The target was a MoaD/ThiS family protein from Cetobacterium, possibly just one domain of it.

Target sequence: LQSSWMGKCLPYKRNSTKTRIRRFMLEIRFFATLRNNRGNIVKIPFYQDITGVQLLKIFNISQDQVSIFLVNGFHRSLDTKLCNDDVISIFPPVGGG

Starting binder: QIIKIARDRASLLVESSKDKAKAERFARNFMSAFEREVRRKGYKGMSPKEVERFFADFFDKNQ

Predicted structure:
């Protein structure tokens, strides 16, 4: 079985002797109408096996409200497992305008 | 290449939108604006992250 660094979480290599316990976070960036009642950037706790689908449930966003889902700038499926410290960007379909 | 990234974003937006005509107009306008910006700055002036930011800014301004 091939394991590859592409698309995989980096090892937790930062020296954690500093009290950076909060490293287990995801940053979510909402765009356009998805910002309504949510803000532009929200941080939530990371947990193992969290995916885009679960993020959408946390924020009460249905999957048909999402046209583009980026993880660290790369387009990924909503089923993609996320990594600690990932930056997620969520865009709605063109529509409400 | 950065143009491919921009095209990919526009295509995804069209494919996921319920109003295809509106999304296609948006995508055309985005690609036109993007190509003008690349011409102004040159290829060396835009990284993949900057293309992503340009798309996001354009998306927000043109809703």
């Amino acid at each position: 079985l091939q394991s590859s660094w592409m698309g995989k979480c980096l090892p937790y290599k930062r020296n954690s002797t500093k009290t950076r316990i909060r490293r287990f976070m995801l940053e979510i960036r909402f765009f356009a109408t998805l910002r309504n009642n949510r803000g532009n950037i929200v941080k939530i706790p990371f947990y193992q096996d969290i995916t885009g689908v679960q993020l959408l449930k946390i924020f009460n966003i249905s999957q048909d409200q999402v046209s583009i889902f980026l993880v660290n700038g790369f387009h990924r499926s909503l089923d993609t497992k996320l990594c600690n410290d990932d930056v997620i960007s969520i865009f709605p379909p063109v529509g409400g305008g | 290449q950065i143009i491919k990234i921009a095209r990919d974003r526009a295509s995804l937006l069209v494919e996921s939108s319920k109003d295809k005509a509106k999304a296609e107009r948006f995508a055309r306008n985005f690609m036109s604006a993007f190509e003008r910006e690349v011409r102004r700055k040159g290829y060396k002036g835009m990284s993949p992250k900057e293309v992503e930011r340009f798309f996001a800014d354009f998306f927000d301004k043109n809703q």

Nobody measured binding here: every structure and outcome below was computed by a model that predicts protein structures.

With L12F built into the binder, the target was predicted to find it an unchanged partner. Leu12, on the binder's first helix, lay against the target's Ile68 and His75, and phenylalanine reached the same pair. The ring apparently offered little that leucine did not already supply, and the starting sequence remained the working design.

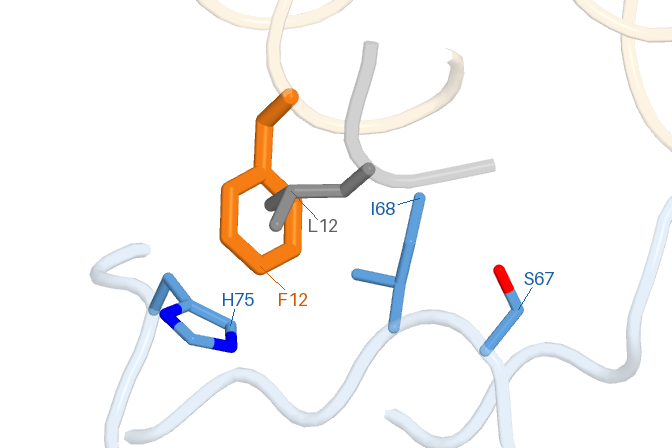
L12F beside the target's Ser67, Ile68 and His75, with the old side chain in gray, the new one in orange and target residues in blue. Dashes in these pictures mark polar contacts in a single prediction; the text follows the consensus of the predictions, so the two can differ.

Consider A23W, which sharply worsened predicted binding. Ala23, on the binder's second helix, only grazed the target's Val94, and with tryptophan there the model could not place the binder with confidence. The largest side chain may simply not have fit where a methyl group had been. Alanine stayed.

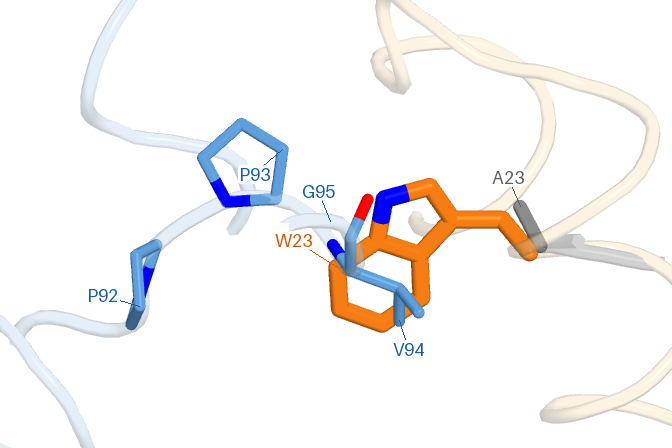
A23W laid onto the earlier design's pose, with target residues Pro92 to Gly95.

Given S17F, the binder was expected to bind the target far less readily. Ser17 sat in the loop after the first helix, just brushing the target's Val94. A phenyl ring might seem a good neighbor for valine, but the variant had no reliable docked position and was dropped.

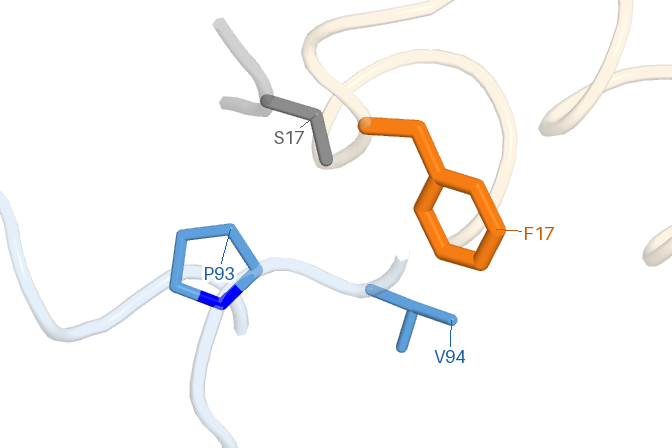
S17F near the target's Pro93 and Val94.

With S17K at the same spot, the target was predicted to find the binder a much looser partner. The light touch on the target's Val94 again gave way to an uncertain complex. Since an aromatic ring and a flexible, charged chain fared alike, the loop probably depended on serine's small size or its hydroxyl. The working design kept it.

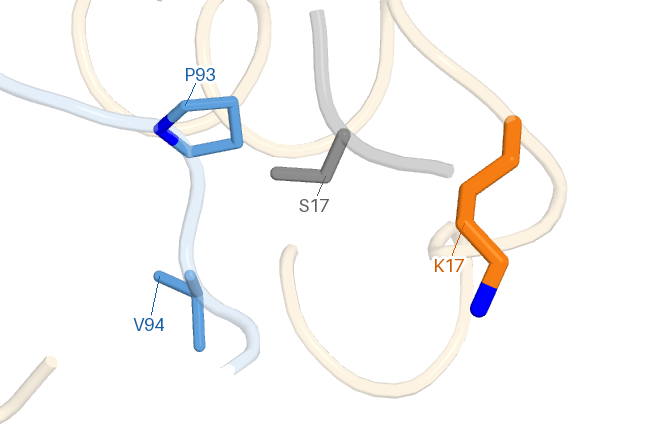
S17K laid onto the earlier design's pose, near the target's Pro93 and Val94.

Next came K49M, which improved predicted binding. Lys49, on the binder's third helix, had made no lasting contact, whereas methionine settled against the target's Asn72. The binder's neighboring Pro48 also came to rest on the target's Gly73 and Phe74, although its Asp60 lost a hydrogen bond to the backbone of target Ala32. Methionine is about as long as lysine but uncharged, which likely let this end of the helix lie closer to the target. This variant became the working design.

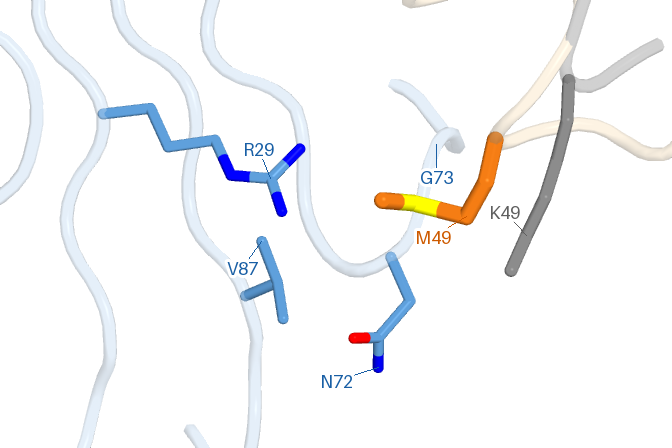
K49M with the target's Arg29, Asn72, Gly73 and Val87.

Carrying E52A, the binder bound less readily in the model. Glu52, a turn further along the third helix, had rested on the target's Leu70 and hydrogen-bonded to its Ser89. Alanine could only skim the target's Leu70, Gly73 and Phe91. Glutamate seemed to do two jobs, packing with its carbon stem and bonding with its tip, and it stayed.

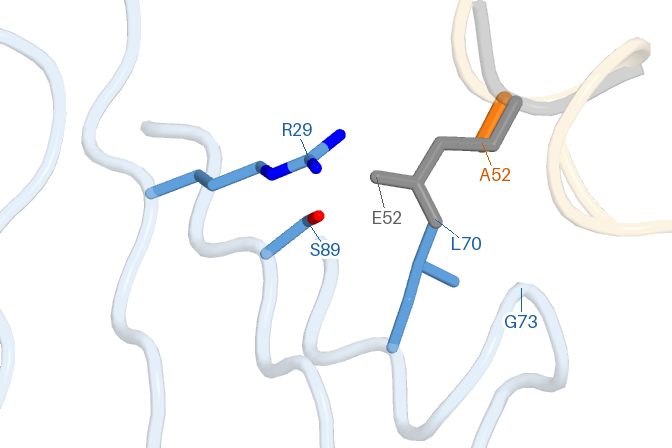
E52A with the target's Arg29, Leu70, Gly73 and Ser89.

When I2P and D8Q went in together, the target was predicted to gain a tighter partner. Both were on the binder's first helix. Position 2 had no steady contact before or after, and position 8 went from none to a faint touch on the target's His75. So small a difference did not explain the gain, and neither swap was tried alone. Both were carried into the working design.

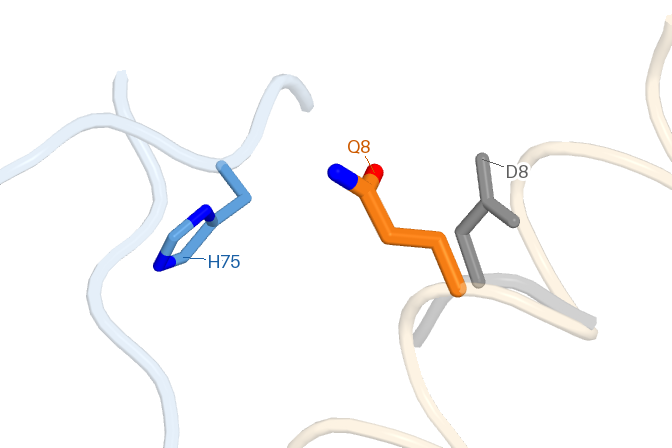
D8Q beside the target's His75.

Consider M49K paired with Q63N, which made predicted binding much worse. The binder's Met49 had by now been lying against the target's Asn72 and Val87, and lysine held neither. At the binder's tail, Gln63 had grazed the target's Ala32 and Val94, while asparagine hydrogen-bonded to the backbone of its Gly95. The binder's Ser16 also lost a hydrogen bond to target Ser67, and its Phe59 left target Val94. The drop fitted the earlier preference for methionine, though Q63N may have contributed. Neither swap was kept.

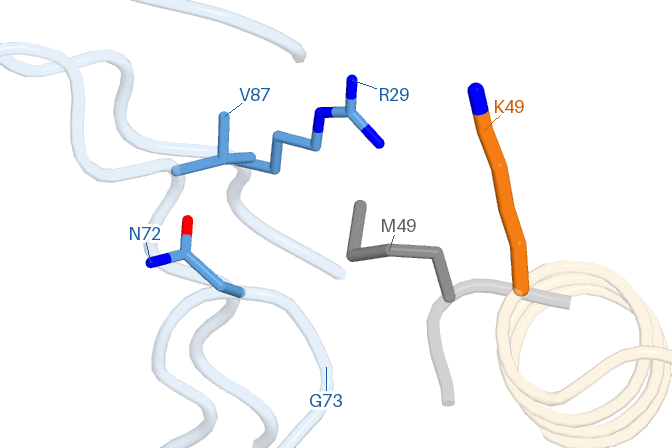
M49K with the target's Arg29, Asn72, Gly73 and Val87.

After R9S, the binder was expected to bind more readily. Arg9, on the first helix, had stretched across the target's Ile68 and Leu70 and hydrogen-bonded to the backbone of its Gly73. Serine gave that up and bonded to the target's His75 through both backbone and side chain.

Its neighbors on the binder shifted too. Ile5 came to lie on the target's Phe74 and made a backbone hydrogen bond to its His75, and Gln8 settled against that histidine as Leu12 left it. Removing a long side chain probably let the helix move closer, so even a residue with good contacts may have been in the way. R9S joined the working design.

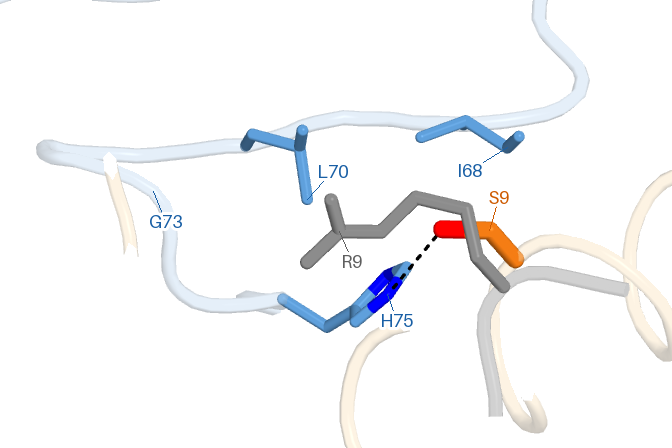
R9S with the target's Ile68, Leu70, Gly73 and His75.

With Q8P installed, the target was predicted to find the binder a far looser partner. The binder's Gln8 had leaned on the target's His75, but the proline variant could not be docked convincingly. Proline lacks the backbone NH that a helix relies on. Near the chain's start, at position 2, that had been tolerated, but here it likely bent a stretch that faced the target. Glutamine stayed.

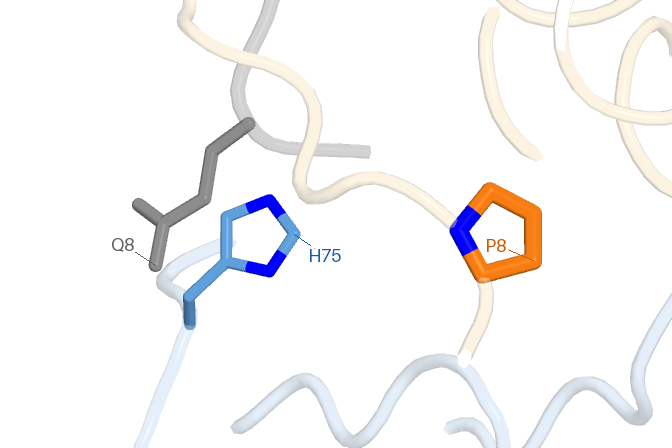
Q8P laid onto the earlier design's pose, beside the target's His75.

Then came Q8H with E52N, a pair that greatly weakened predicted binding. The binder's His8 kept glutamine's packing on the target's His75 and added a hydrogen bond to it. Its Asn52 still reached the target's Leu70 and Ser89, but lacked the salt bridge that Glu52 was now making with the target's Arg29.

On the binder's first helix, Ile5 and Leu12 picked up packing on target His75, yet backbone hydrogen bonds vanished from Ile5 to that histidine and from Leu12 and Leu13 to target Ser67. The missing charge was a plausible cause, but the two swaps could not be separated, and both were discarded.

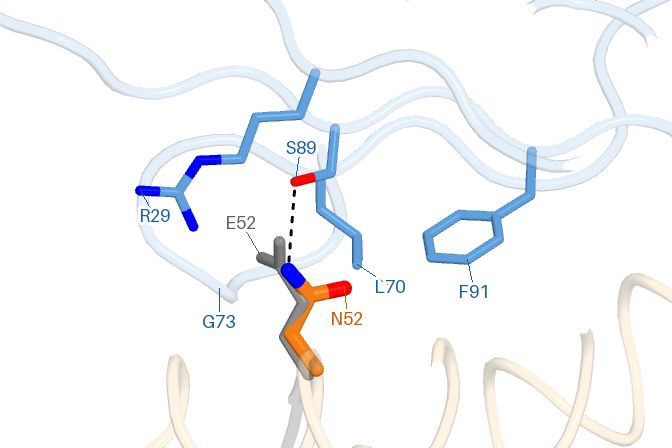
E52N with the target's Arg29, Leu70, Gly73, Ser89 and Phe91.

Bearing S16T and F59W, the binder was predicted to bind about as before. At the end of the first helix, threonine preserved serine's hydrogen bond and packing with the target's Ser67 but no longer touched its Pro93. On the third helix, tryptophan covered the target's Ala32, Phe91 and Pro92, as phenylalanine had, and added Val94. The binder's Glu52 gained contact with target Phe91, while its Leu12 and Leu13 lost their backbone bonds to target Ser67. The working design did not change.

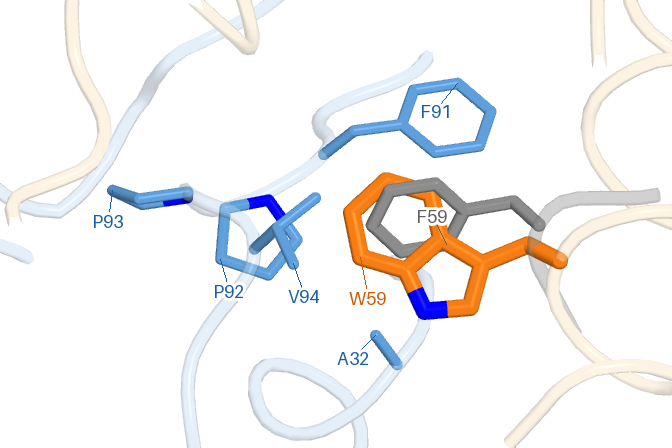
F59W, from the paired variant, with the target's Ala32 and Phe91 to Val94.

With F59W alone, the target was again expected to find an unchanged partner. The larger ring kept the contacts of the binder's Phe59 and extended to the target's Pro93 and Val94, and the binder's Glu52 again met target Phe91. Phenylalanine apparently already covered the useful part of this nonpolar patch, so it stayed. The result also suggested that S16T had been roughly neutral.

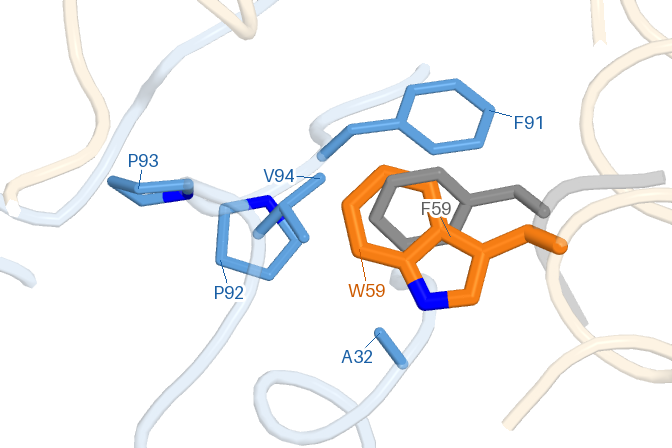
F59W alone, with the target's Ala32 and Phe91 to Val94.

Consider F55E, which worsened predicted binding. Phe55, in the middle of the binder's third helix, had spanned the target's Ile68 and Phe91, and glutamate reached only Phe91. The binder's Leu12 also left target Ile68, and its Phe59 left target Ala32 and Pro92. New contacts from the binder's Ser9, Ala23 and Glu52 did not compensate. A charged group was probably a poor substitute for a ring between two oily side chains, and the swap was dropped.

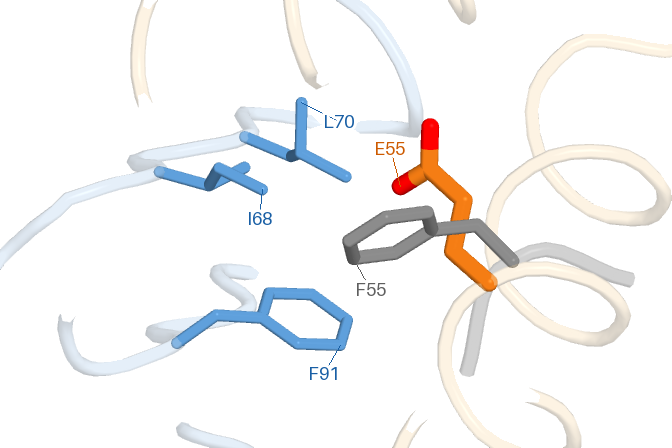
F55E with the target's Ile68, Leu70 and Phe91.

Given F55V, the binder bound far less readily in the model. Valine, too, held the target's Phe91 and lost its Ile68. The binder's Ser9 moved onto that isoleucine as its Leu12 moved off toward target His75, and its Leu12 and Leu13 lost their backbone bonds to target Ser67. Being nonpolar was evidently not enough, and the site seemed to need phenylalanine's breadth. The contacts did not make clear why valine fared worse than glutamate. Phe55 stayed.

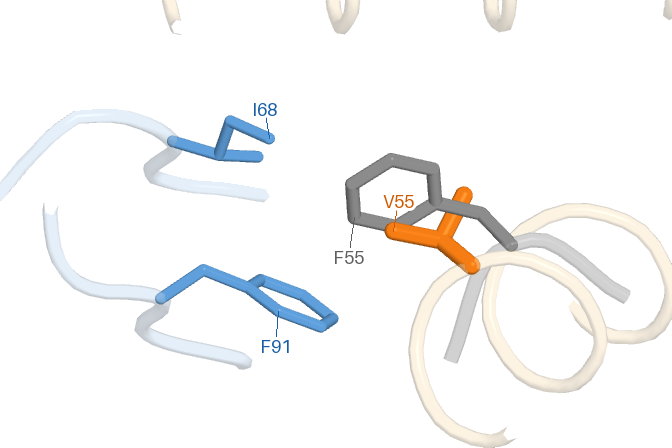
F55V with the target's Ile68 and Phe91.

With Q8M and L13R in place, the target was predicted to find the binder a much looser partner. The binder's Gln8 had rested on the target's His75, and its Leu13 had nestled against the target's Ile68 and Val94 while making a backbone bond to Ser67. No trustworthy complex emerged for the variant. Forcing arginine's charge between two nonpolar residues was the more obvious suspect, but Q8M could not be cleared. Neither was kept.

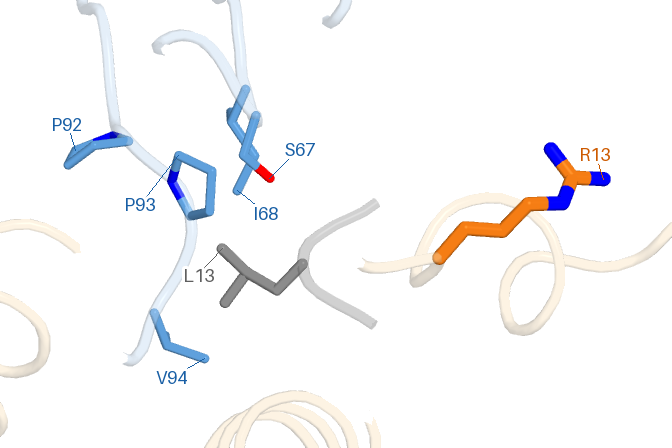
L13R laid onto the earlier design's pose, with the target's Ser67, Ile68 and Pro92 to Val94.

Next was L12P, which severely weakened predicted binding. The binder's Leu12 had been touching the target's Ile68 and making a backbone hydrogen bond to its Ser67. With proline, the model found no dependable arrangement. Because phenylalanine had been accepted here, the trouble probably lay in distorting the helix more than in losing leucine itself. The swap was set aside.

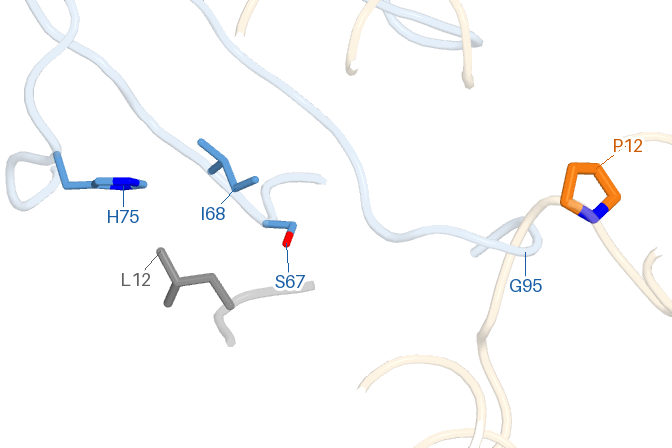
L12P laid onto the earlier design's pose, with the target's Ser67, Ile68, His75 and Gly95.

Carrying I5L and E52Q, the binder was expected to bind less readily. Its Ile5 had lain on the target's Phe74 and made a backbone bond to His75, while leucine only skimmed target residues Gly73 to His75. The binder's Gln52 kept the target's Leu70 and Ser89 but, being neutral, lost the salt bridge to Arg29.

The binder's Gln8 and Leu12 gained contacts with target His75, but its Leu12, Leu13 and Ser16 all lost hydrogen bonds to target Ser67. Either swap could have been responsible, although every variant that replaced Glu52 had lost ground. The working design kept both original residues.

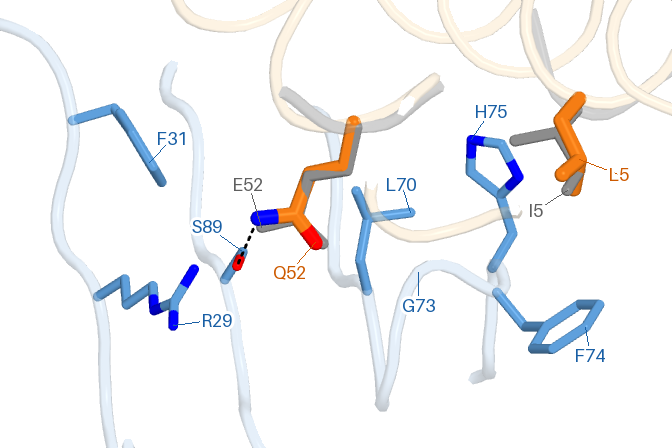
E52Q and I5L with the target's Arg29, Phe31, Leu70, Gly73 to His75 and Ser89.

With L12I, the target was predicted to find an essentially unchanged partner. Isoleucine maintained contact with the target's Ile68 and added its His75. The backbone bonds from binder positions 12 and 13 to target Ser67 disappeared, as did the touch of the binder's Ser16 on target Pro93. Losing those bonds evidently did not always carry a cost. Position 12 seemed content with several sizable nonpolar side chains, and leucine stayed.

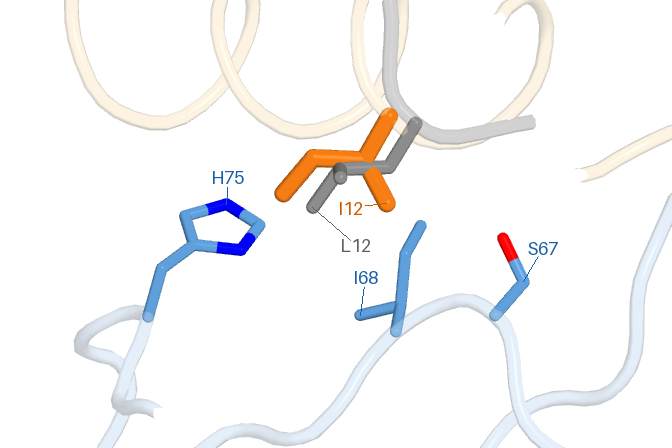
L12I with the target's Ser67, Ile68 and His75.

The best design overall combined I2P, D8Q, R9S and K49M. It was predicted to bind far better than the starting binder, with a confidently modelled interface.

Final binder: QPIKIARQSASLLVESSKDKAKAERFARNFMSAFEREVRRKGYKGMSPMEVERFFADFFDKNQ

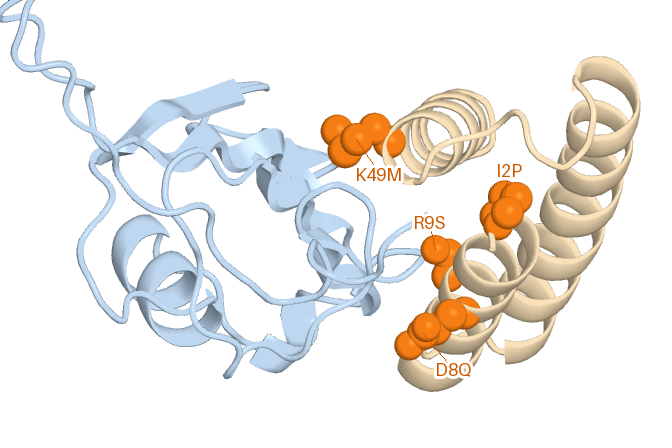
The whole final complex, with the target in pale blue, the binder in pale orange and the side chains that differ from the start as orange spheres.

For this target, the predictions favored a nonpolar center built around its Ile68, Phe91 and Val94. On the binder, that meant a broad ring at position 55, phenylalanine or tryptophan at 59, and leucine, isoleucine or phenylalanine at 12. The binder's Leu13, Phe26 and Ala56 completed this surface, though none was tested alone.

Around that center, they favored a small serine at binder position 9, bonding to the target's His75 with the binder's Ile5 and Gln8 alongside. They also favored methionine over lysine at 49, against the target's Asn72 and Val87, and glutamate at 52, where one side chain reached the target's Arg29, Leu70 and Ser89. The binder's Ser16 bonded to target Ser67, its Ser17 to the backbone of target Val94, and its Asp60 formed a salt bridge with target Arg35.

The predictions argued against proline at binder positions 8 and 12, large side chains at 17 and 23, and a smaller or charged residue at 55. Less certainly, they argued against arginine at 13 and a neutral amide at 52. Extra bulk at 12 or 59 brought no predicted gain, and the clearest single improvements came from replacing long, positively charged side chains at 9 and 49, after which neighboring binder residues met the target as well.